The starting design was a nanobody of 118 residues, modelled against tRNA (adenine(22)-N(1))-methyltransferase from Peptoniphilus. Its three binding loops, CDR1 to CDR3, lay across a helical face of the target and the strands beside it.

Target sequence: MIKLSKRLRAIVNFCDKNKIIADIGTDHGFVPNFLYEEDYNRKIIATDISLNSLNKAIEFSELRGNKGKIEHIVCNGLEKIPPVDQIIIAGMGGILISKILDRDFEKARQAEKLILQPMQQVDYLRKFLYDKGFKILDEKIVFEDNKFFHIIVANYKAIKEEYRDIDLKVSKLLRNRKDKDLIEFLKYLINYNIFIIENIEGSSTRSIYKKDKLREENIELKEILDEVQK

Starting design: ELQLVESGGGLVQAGGSLTVSCAASGFTSSISFNHWSRQAPGKERELVATIIPGRPPNYADTVKGRFTISRDNAKNTLYLQMNSLKPEDTAMYYCARMDIDDIDHFYWGQGTQVTVSG

In silico complex, binder last:
């Protein structure tokens, strides 16, 4: 059985059975092969922009006894994928994920489910999703390798939801569920802002403005933390 | 009872190397902000090196390239490897730790003296 990291396990757990699934930027091919072995009724497409990475994924499929069972495509983002039910885009920055979805918006909006894992700029990705008419259906926070990873599940609804700036940093869904991993993440954000405030040198107008903005954000974050811990 | 205990300080000649350690006990969270700071006689305490979750280690300009901060999670111990030591590095070195459950509260050790001669 393929052993997945905690992050990758959380990603595959959002995938449904008996679906056509594309893994964008598959790298070593662990996710496509895991998904196929978990449910032989799935049709798996695995892509990467790098031929070298995709060749590694093909070799891994052969080692697993899955030769010919996964469709491998060298392409940039969604360019050459056929119609699929679910799209995984993981291990990339939030700005890059947003660009991939925007460039091939028709494919993105037609997918039943987008399973997105930004490595950074999570707030940018949430803003893109809200502004473009996607609904965030679910989220998961994973702490692994001394870092918080965010998985966002969305589909297109053609409705632009209202949001506050803090909603881009802190999941509305996980706040409503009083999620324990969100509690840890809130504490991290608050402490990170305190650490930055204490270590910004100078008394320039720009430095004072930045410190005040972080203090204002921490007031909001502390209110959210209090509410979630009730 | 939460404790941070520094050790490994001493007298070293200019250009030499020294490692100081900070053993933590009583802390239950594995998610923490850690740093080394130093205070020379008659001067204010200054931040030397930091480890925080999700970020690479960061260093004061005066020690960049010469000092390395690291943490052994299994031993709950913070380290500072100091190479190419200068007389200006002479100070009391303190470790500090803030666990995410203790918002806005750093625990401090008692310090370990590093003296660089020459």
């Amino acid at each position: 059985m393929i052993k997945l990291s905690k992050r990758l396990r959380a990603i595959v757990n959002f995938c449904d059975k008996n679906k056509i699934i594309a893994d964008i930027g598959t790298d070593h091919g662990f996710v496509p092969n895991f998904l196929y072995e978990e449910d032989y009724n799935r049709k798996i497409i695995a892509t990467d922009i790098s031929l070298n990475s995709l060749n590694k994924a093909i070799e891994f499929s052969e080692l697993r006894g899955n030769k010919g069972k996964i469709e491998h495509i060298v392409c940039n983002g969604l360019e050459k994928i056929p119609p699929v039910d679910q799209i995984i885009i993981a291990g990339m920055g939030g700005i890059l994920i947003s660009k991939i979805l925007d460039r091939d918006f028709e494919k993105a909006r037609q997918a039943e489910k987008l399973i997105l894992q930004p490595m950074q700029q999570v707030d940018y990705l949430r803003k893109f999703l809200y502004d473009k008419g996607f609904k965030i259906l679910d989220e998961k926070i994973v702490f692994e390798d001394n870092k918080f990873f965010h998985i966002i599940v969305a589909n297109y609804k053609a409705i632009k939801e209202e949001y506050r700036d803090i909603d881009l940093k802190v999941s509305k869904l996980l706040r409503n569920r009083k999620d324990k991993d969100l509690i840890e993440f809130l504490k991290y954000l608050i402490n990170y802002n305190i650490f930055i405030i204490e270590n910004i040198e100078g008394s320039s107008t720009r430095s004072i403005y930045k410190k005040d903005k972080l203090r204002e954000e921490n007031i909001e974050l502390k209110e959210i933390l209090d509410e979630v811990q009730k | 009872e939460l404790q941070l205990v520094e050790s490994g300080g001493g007298l070293v000649q200019a250009g030499g190397s020294l490692t100081v350690s900070c053993a933590a006990s009583g802390f239950t969270s594995s998610i923490s902000f850690n740093h080394w700071s130093r205070q020379a006689p008659g001067k204010e305490r200054e931040l030397v090196a930091t480890i925080i979750p999700g970020r690479p280690p960061n260093y004061a300009d005066t020690v960049k390239g010469r000092f390395t901060i690291s943490r052994d999670n299994a031993k709950n111990t913070l380290y500072l490897q100091m190479n190419s030591l200068k007389p200006e590095d002479t100070a009391m070195y303190y470790c500090a730790r803030m666990d995410i459950d203790d918002i806005d509260h750093f625990y401090w050790g008692q310090g370990t003296q590093v003296t660089v001669s020459g």

Numbering runs sequentially along each chain and follows no antibody scheme. The binder's Phe33 and Ile52 sat on a helical ridge formed by target Tyr188, Asn191, Tyr192 and Phe195. To one side, binder Ile31, Pro53 and Gly54 approached target Phe143, Asn146 and Phe148, while the CDR3 backbone hydrogen-bonded to target Asn191. All structures and binding effects described here were computed, and none was measured.

## Step 1: Serine 30 to arginine

The binder's Ser30, in CDR1, made no lasting contact with the target. On a first assessment, arginine was predicted to help binding. It lay against target Phe143 and formed a salt bridge with Glu184, its length and charge probably engaging a patch beyond serine's reach. The edit entered the parent sequence, the best design so far and the basis for each new step.

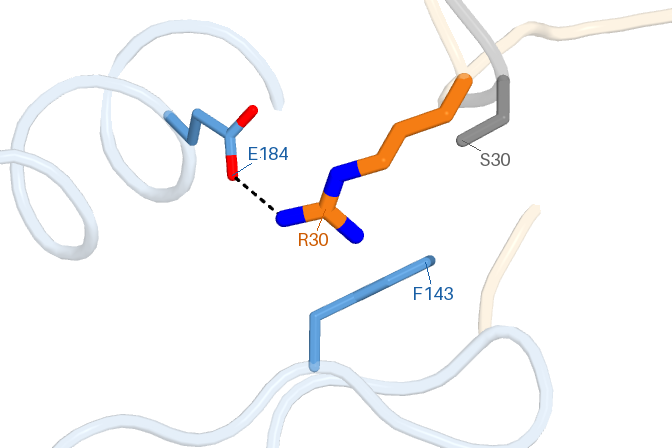
Serine 30 (gray) to arginine (orange), with target Phe143 and Glu184 in blue. In every panel, a dashed line is a polar contact in that particular model; a bond that most other predictions lack is treated as absent in the text.

## Step 2: Proline 53 to asparagine

In CDR2, Pro53 rested on target Tyr188 and hydrogen-bonded to it through the backbone. The asparagine variant showed reduced predicted binding and was set aside. Asn53 kept that bond and added one to target Asn146, but no longer packed against the tyrosine. The polar contact apparently could not replace proline's fit and rigidity.

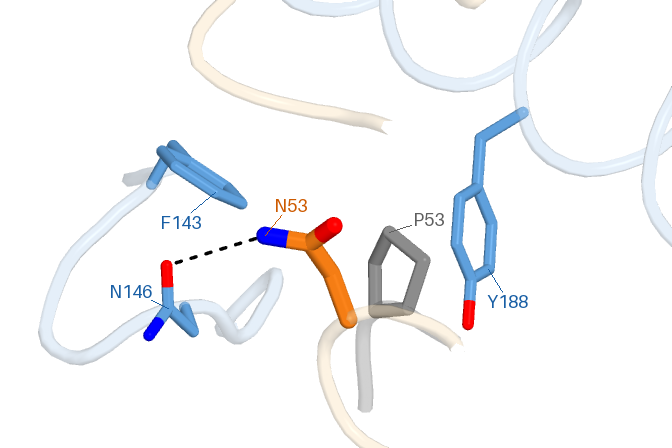
Proline 53 to asparagine, with target Phe143, Asn146 and Tyr188.

## Step 3: Isoleucine 31 to arginine

Ile31 of CDR1 nestled against target Phe143 and Phe148. With arginine in the sequence, predicted affinity was far lower, and isoleucine stayed. The variant could not be placed reliably on the target, so its contacts were unknown. A long, charged side chain may have been a poor match for this aromatic patch.

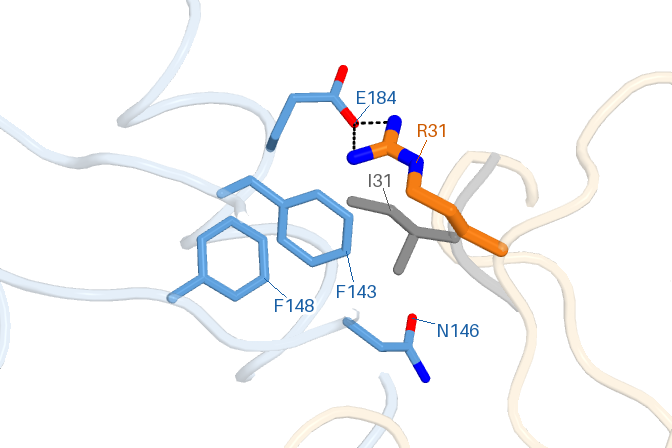
Isoleucine 31 to arginine, with target Phe143, Asn146, Phe148 and Glu184.

## Step 4: Isoleucine 31 to threonine

The same isoleucine, on target Phe143 and Phe148, was exchanged for a smaller residue. With threonine, the complex was expected to be about as stable as before, and the parent sequence stood. Thr31 hydrogen-bonded to target Asn146, and binder Met98 and Ile100 gained packing, while Pro53 lost its hold on target Tyr188. Gains and losses seemed to cancel.

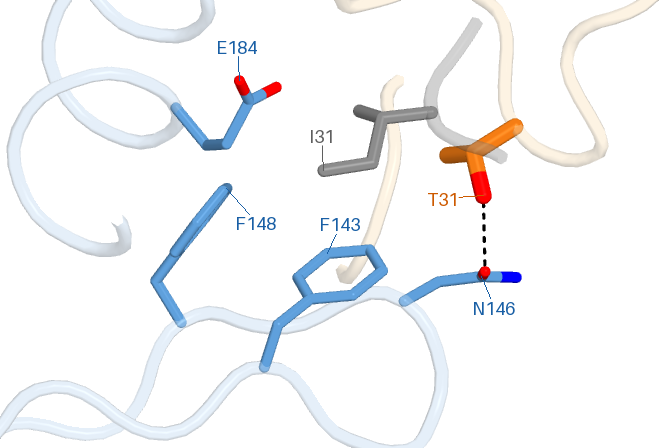
Isoleucine 31 to threonine, near target Phe143, Asn146, Phe148 and Glu184.

## Step 5: Proline 53 to phenylalanine

An aromatic residue replaced the proline lying on target Tyr188. This edit was predicted to weaken binding greatly and was dropped. Phe53 touched target Phe143, Asn146 and Tyr188, but backbone hydrogen bonds from binder positions 53, 54 and 104 disappeared. Its bulk probably shifted the loops out of register.

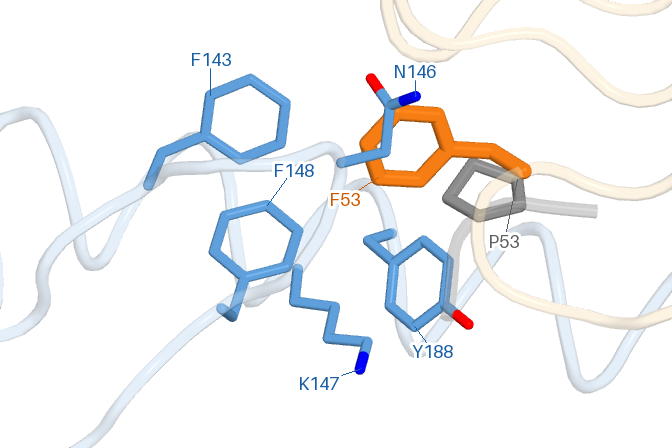
Proline 53 to phenylalanine, among target Phe143, Asn146, Phe148 and Tyr188.

## Step 6: Proline 53 to methionine

Flexible methionine took proline's place beside target Tyr188. In the model it appeared to hurt binding severely, so proline remained. Met53 lay on target Phe143 and Asn146, giving up both the packing and the backbone bond with Tyr188. A pliable hydrophobic chain was apparently no substitute for a ring that restrains the backbone.

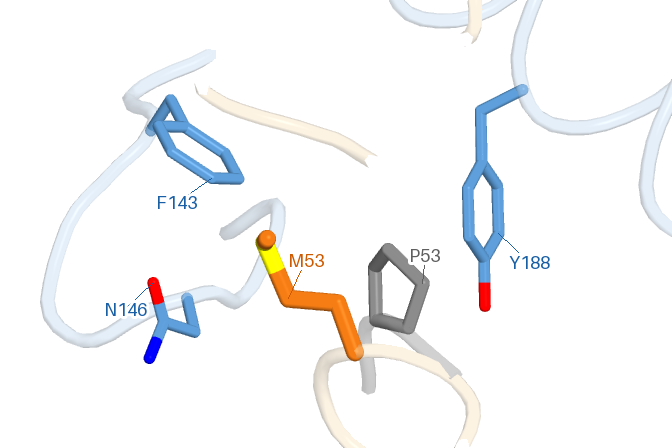
Proline 53 to methionine, with target Phe143, Asn146 and Tyr188.

## Step 7: Proline 53 to valine

Valine was closer in size to the proline that met target Tyr188. The variant showed reduced computed binding and was not kept. Val53 preserved the backbone bond to that tyrosine, but its side chain settled on target Phe143 and Asn146, suggesting that size alone did not reproduce proline's fit.

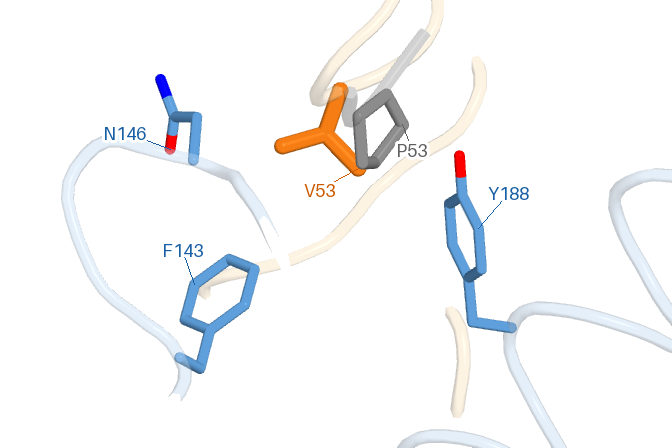
Proline 53 to valine, with target Phe143, Asn146 and Tyr188.

## Step 8: Phenylalanine 106 to threonine

In CDR3, Phe106 leaned on target Phe195. Once threonine was in place, predicted affinity was higher, and the edit joined the parent sequence. Thr106 only grazed target Glu198, so its contacts did not explain the gain. Removing a large ring may have let the binder settle more comfortably on the helix.

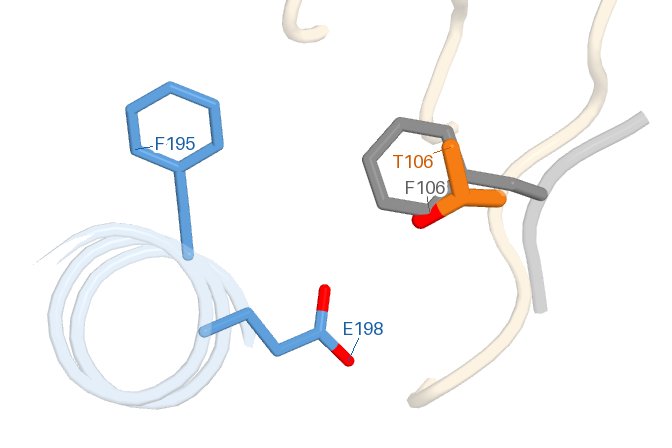
Phenylalanine 106 to threonine, beside target Phe195 and Glu198.

## Step 9: Glycine 54 to aspartate

Gly54 of CDR2 shared a backbone-to-backbone hydrogen bond with target Asn146. With aspartate, the complex was expected to be more stable, and the edit was carried forward. Asp54 kept that bond, added one to the backbone of target Phe148, and packed against Phe148 and Tyr188. The binder's framework Arg71 also bonded to target Asn146. A short carboxylate is well suited to accepting a backbone hydrogen bond, which probably helped fasten the loop to the strand.

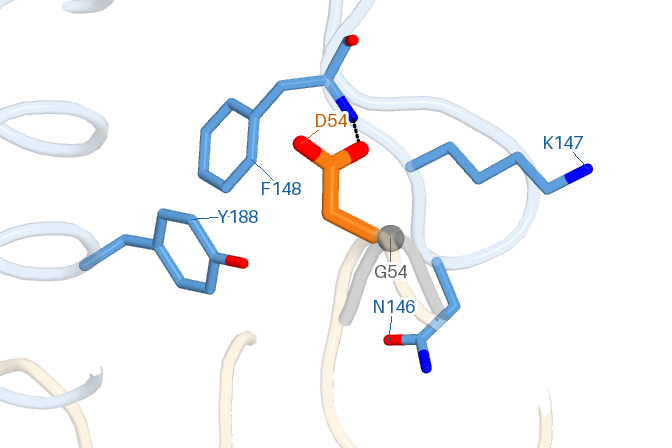
Glycine 54 to aspartate, with target Asn146, Lys147, Phe148 and Tyr188.

## Step 10: Isoleucine 103 to leucine

In the parent sequence, Ile103 of CDR3 touched target Ile190. Leucine was predicted to leave binding essentially unchanged and was not adopted. It reached target Lys187 as well as Ile190, but binder Asp104 lost its backbone bond to target Asn191, plausibly an even trade.

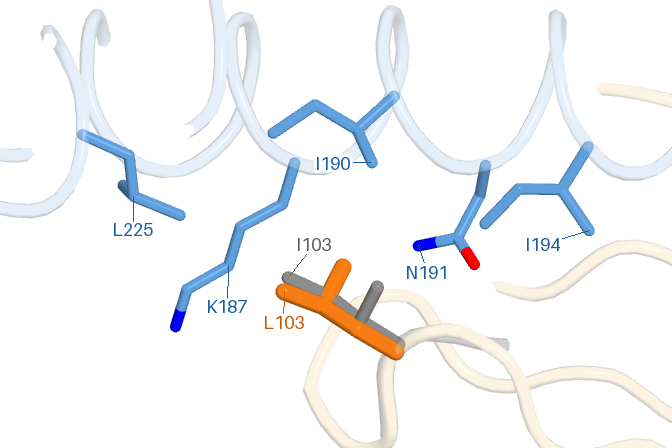
Isoleucine 103 to leucine, near target Lys187, Ile190 and Asn191.

## Step 11: Proline 53 to valine, beside Asp54

Pro53 now contacted target Phe143 as well as Tyr188. In this setting, valine appeared to hurt modelled binding severely and was discarded. It touched both rings and target Asn146 but lacked the backbone bond to Tyr188, and binder Arg71 let go of Asn146. The more closely fastened loop may have had less room to adjust.

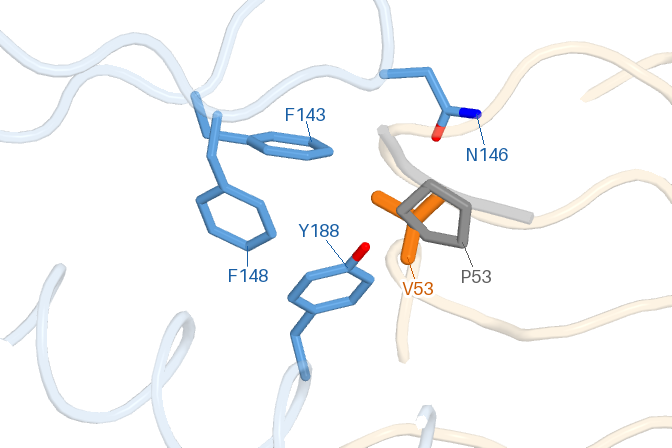
Proline 53 to valine, among target Phe143, Asn146, Phe148 and Tyr188.

## Step 12: Phenylalanine 33 to tyrosine

Phe33 of CDR1 sat amid target Tyr188, Asn191, Tyr192 and Phe195. The tyrosine variant showed greatly reduced predicted binding and was rejected. Tyr33 hydrogen-bonded to the target backbone at Tyr188 and Tyr192 but left Phe195, and binder Arg30, Arg71 and Asp104 each lost a contact. Fitting a hydroxyl into this snug site probably disturbed the wider interface.

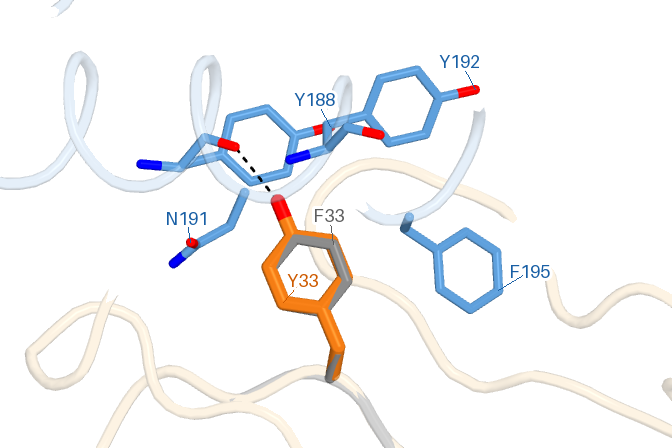
Phenylalanine 33 to tyrosine, with target Tyr188, Asn191, Tyr192 and Phe195.

## Step 13: Aspartate 104 to asparagine

Asp104 of CDR3 bonded through its backbone to target Asn191, touched Ile194 and lay near the like-charged Glu198. With asparagine present, predicted affinity was about the same, so aspartate stayed. Asn104 kept the bond and the packing without the charge, while binder Arg71 lost its bond to target Asn146. Any repulsion relieved was presumably small or offset.

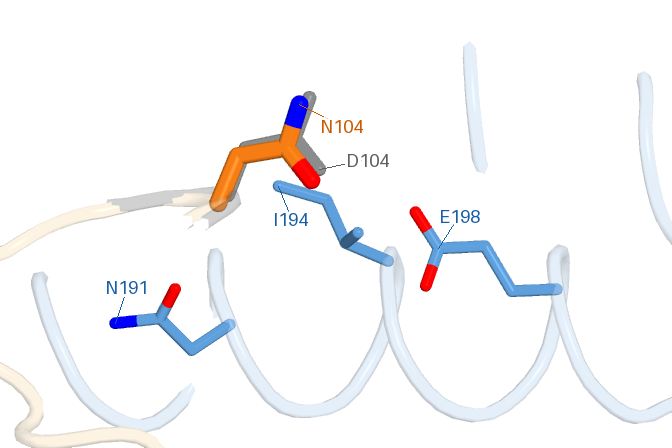
Aspartate 104 to asparagine, beside target Asn191, Ile194 and Glu198.

## Step 14: Proline 53 to isoleucine

Isoleucine replaced the proline resting on target Phe143 and Tyr188. The resulting complex was expected to be far less stable, and the edit was dropped. Ile53 met target Asn146, Phe148 and Tyr188, but its backbone bond to Tyr188 was missing, as were hydrogen bonds from binder Arg71 and Asp104. The branched chain probably reshaped the loop.

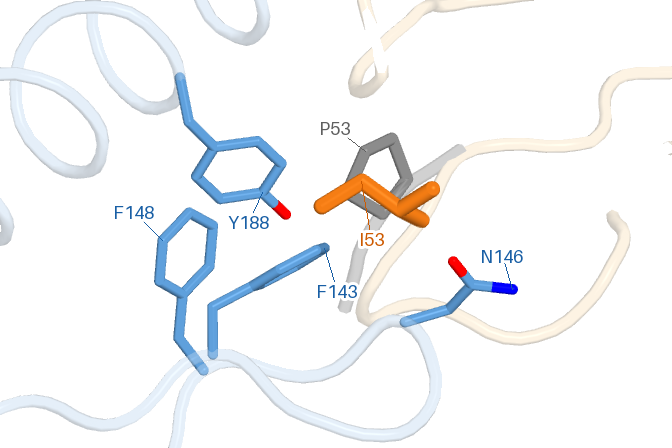
Proline 53 to isoleucine, with target Phe143, Asn146, Phe148 and Tyr188.

## Step 15: Proline 53 to asparagine, beside Asp54

Asparagine was revisited in place of the proline on target Phe143 and Tyr188. It was predicted to weaken binding greatly, and the parent sequence stood. Asn53 touched only target Asn146, and binder Asp54 lost its bond to target Phe148, suggesting that proline also helped position its neighbour.

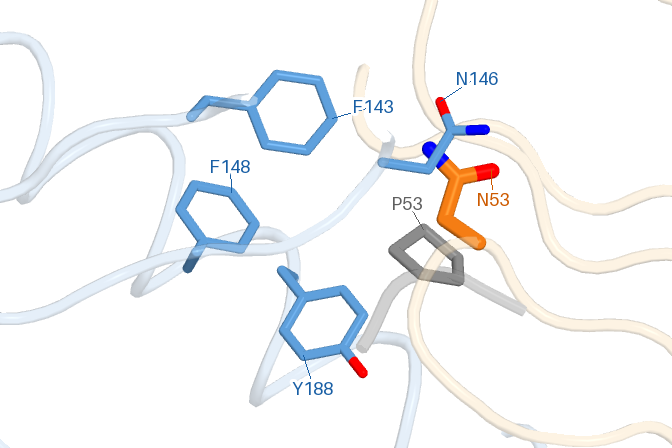
Proline 53 to asparagine, among target Phe143, Asn146, Phe148 and Tyr188.

## Step 16: Isoleucine 31 to glutamine

By now Ile31 touched target Glu184 along with Phe143 and Phe148. Glutamine appeared to hurt computed binding severely and was not retained. It stayed on both rings and hydrogen-bonded to Glu184, but binder Arg30, Arg71 and Asp104 lost contacts. Taken with arginine and threonine, this suggested a preference for compact side chains branched near the backbone.

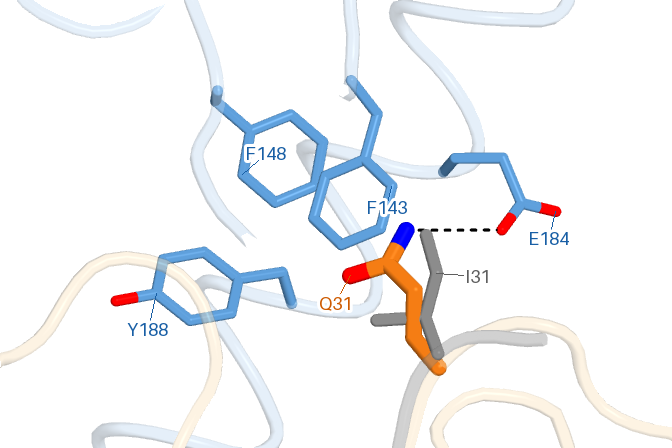
Isoleucine 31 to glutamine, with target Phe143, Phe148, Glu184 and Tyr188.

## Step 17: Isoleucine 52 to phenylalanine

Ile52 of CDR2 lay against target Tyr192 and Phe195. The phenylalanine variant showed reduced modelled binding and was set aside. Phe52 touched the same residues, but binder Phe33 lost target Phe195, and binder Arg71 lost target Asn146. The larger ring probably crowded a site that was already filled.

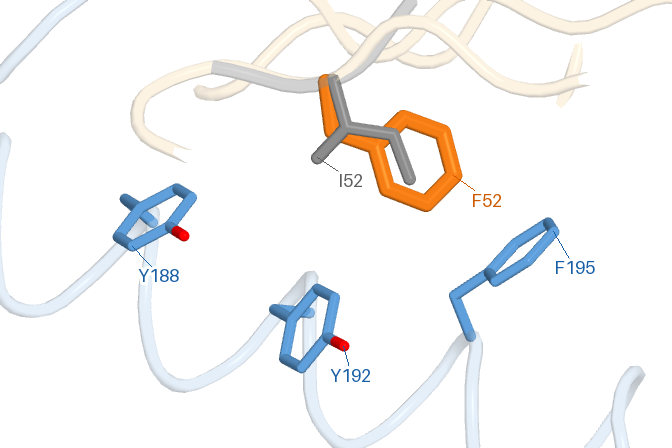
Isoleucine 52 to phenylalanine, near target Tyr188, Tyr192 and Phe195.

## The resulting design

The best design combined serine 30 to arginine, glycine 54 to aspartate and phenylalanine 106 to threonine. It was predicted to bind far better than the starting design, and its interface was modelled with confidence.

Final design: ELQLVESGGGLVQAGGSLTVSCAASGFTSRISFNHWSRQAPGKERELVATIIPDRPPNYADTVKGRFTISRDNAKNTLYLQMNSLKPEDTAMYYCARMDIDDIDHTYWGQGTQVTVSG

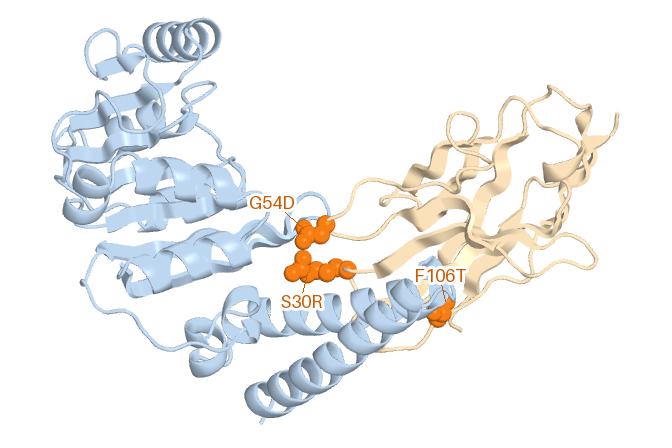
The final complex, with the target pale blue, the binder pale orange and the side chains that differ from the start as orange spheres.

The predictions favored a closely fitted hydrophobic core, with binder Phe33 and Ile52 on the target's aromatic ridge and a compact, branched residue at position 31 beside target Phe143 and Phe148. At binder position 53, proline outperformed every replacement tried, and those that lost the backbone bond to target Tyr188 fared worst. Step 4 lost that bond at little cost, however, so loop shape probably mattered too.

Around this core, the predictions favored polar side chains with a partner in reach: Arg30 for target Glu184, and Asp54 for the backbone of target Phe148. CDR3, whose backbone held target Asn191, tolerated conservative edits at positions 103 and 104 and did better with threonine than phenylalanine at 106. The edits to avoid were replacing Pro53, placing long polar side chains at 31, and enlarging residues 33 or 52, even where the new residue offered an extra hydrogen bond.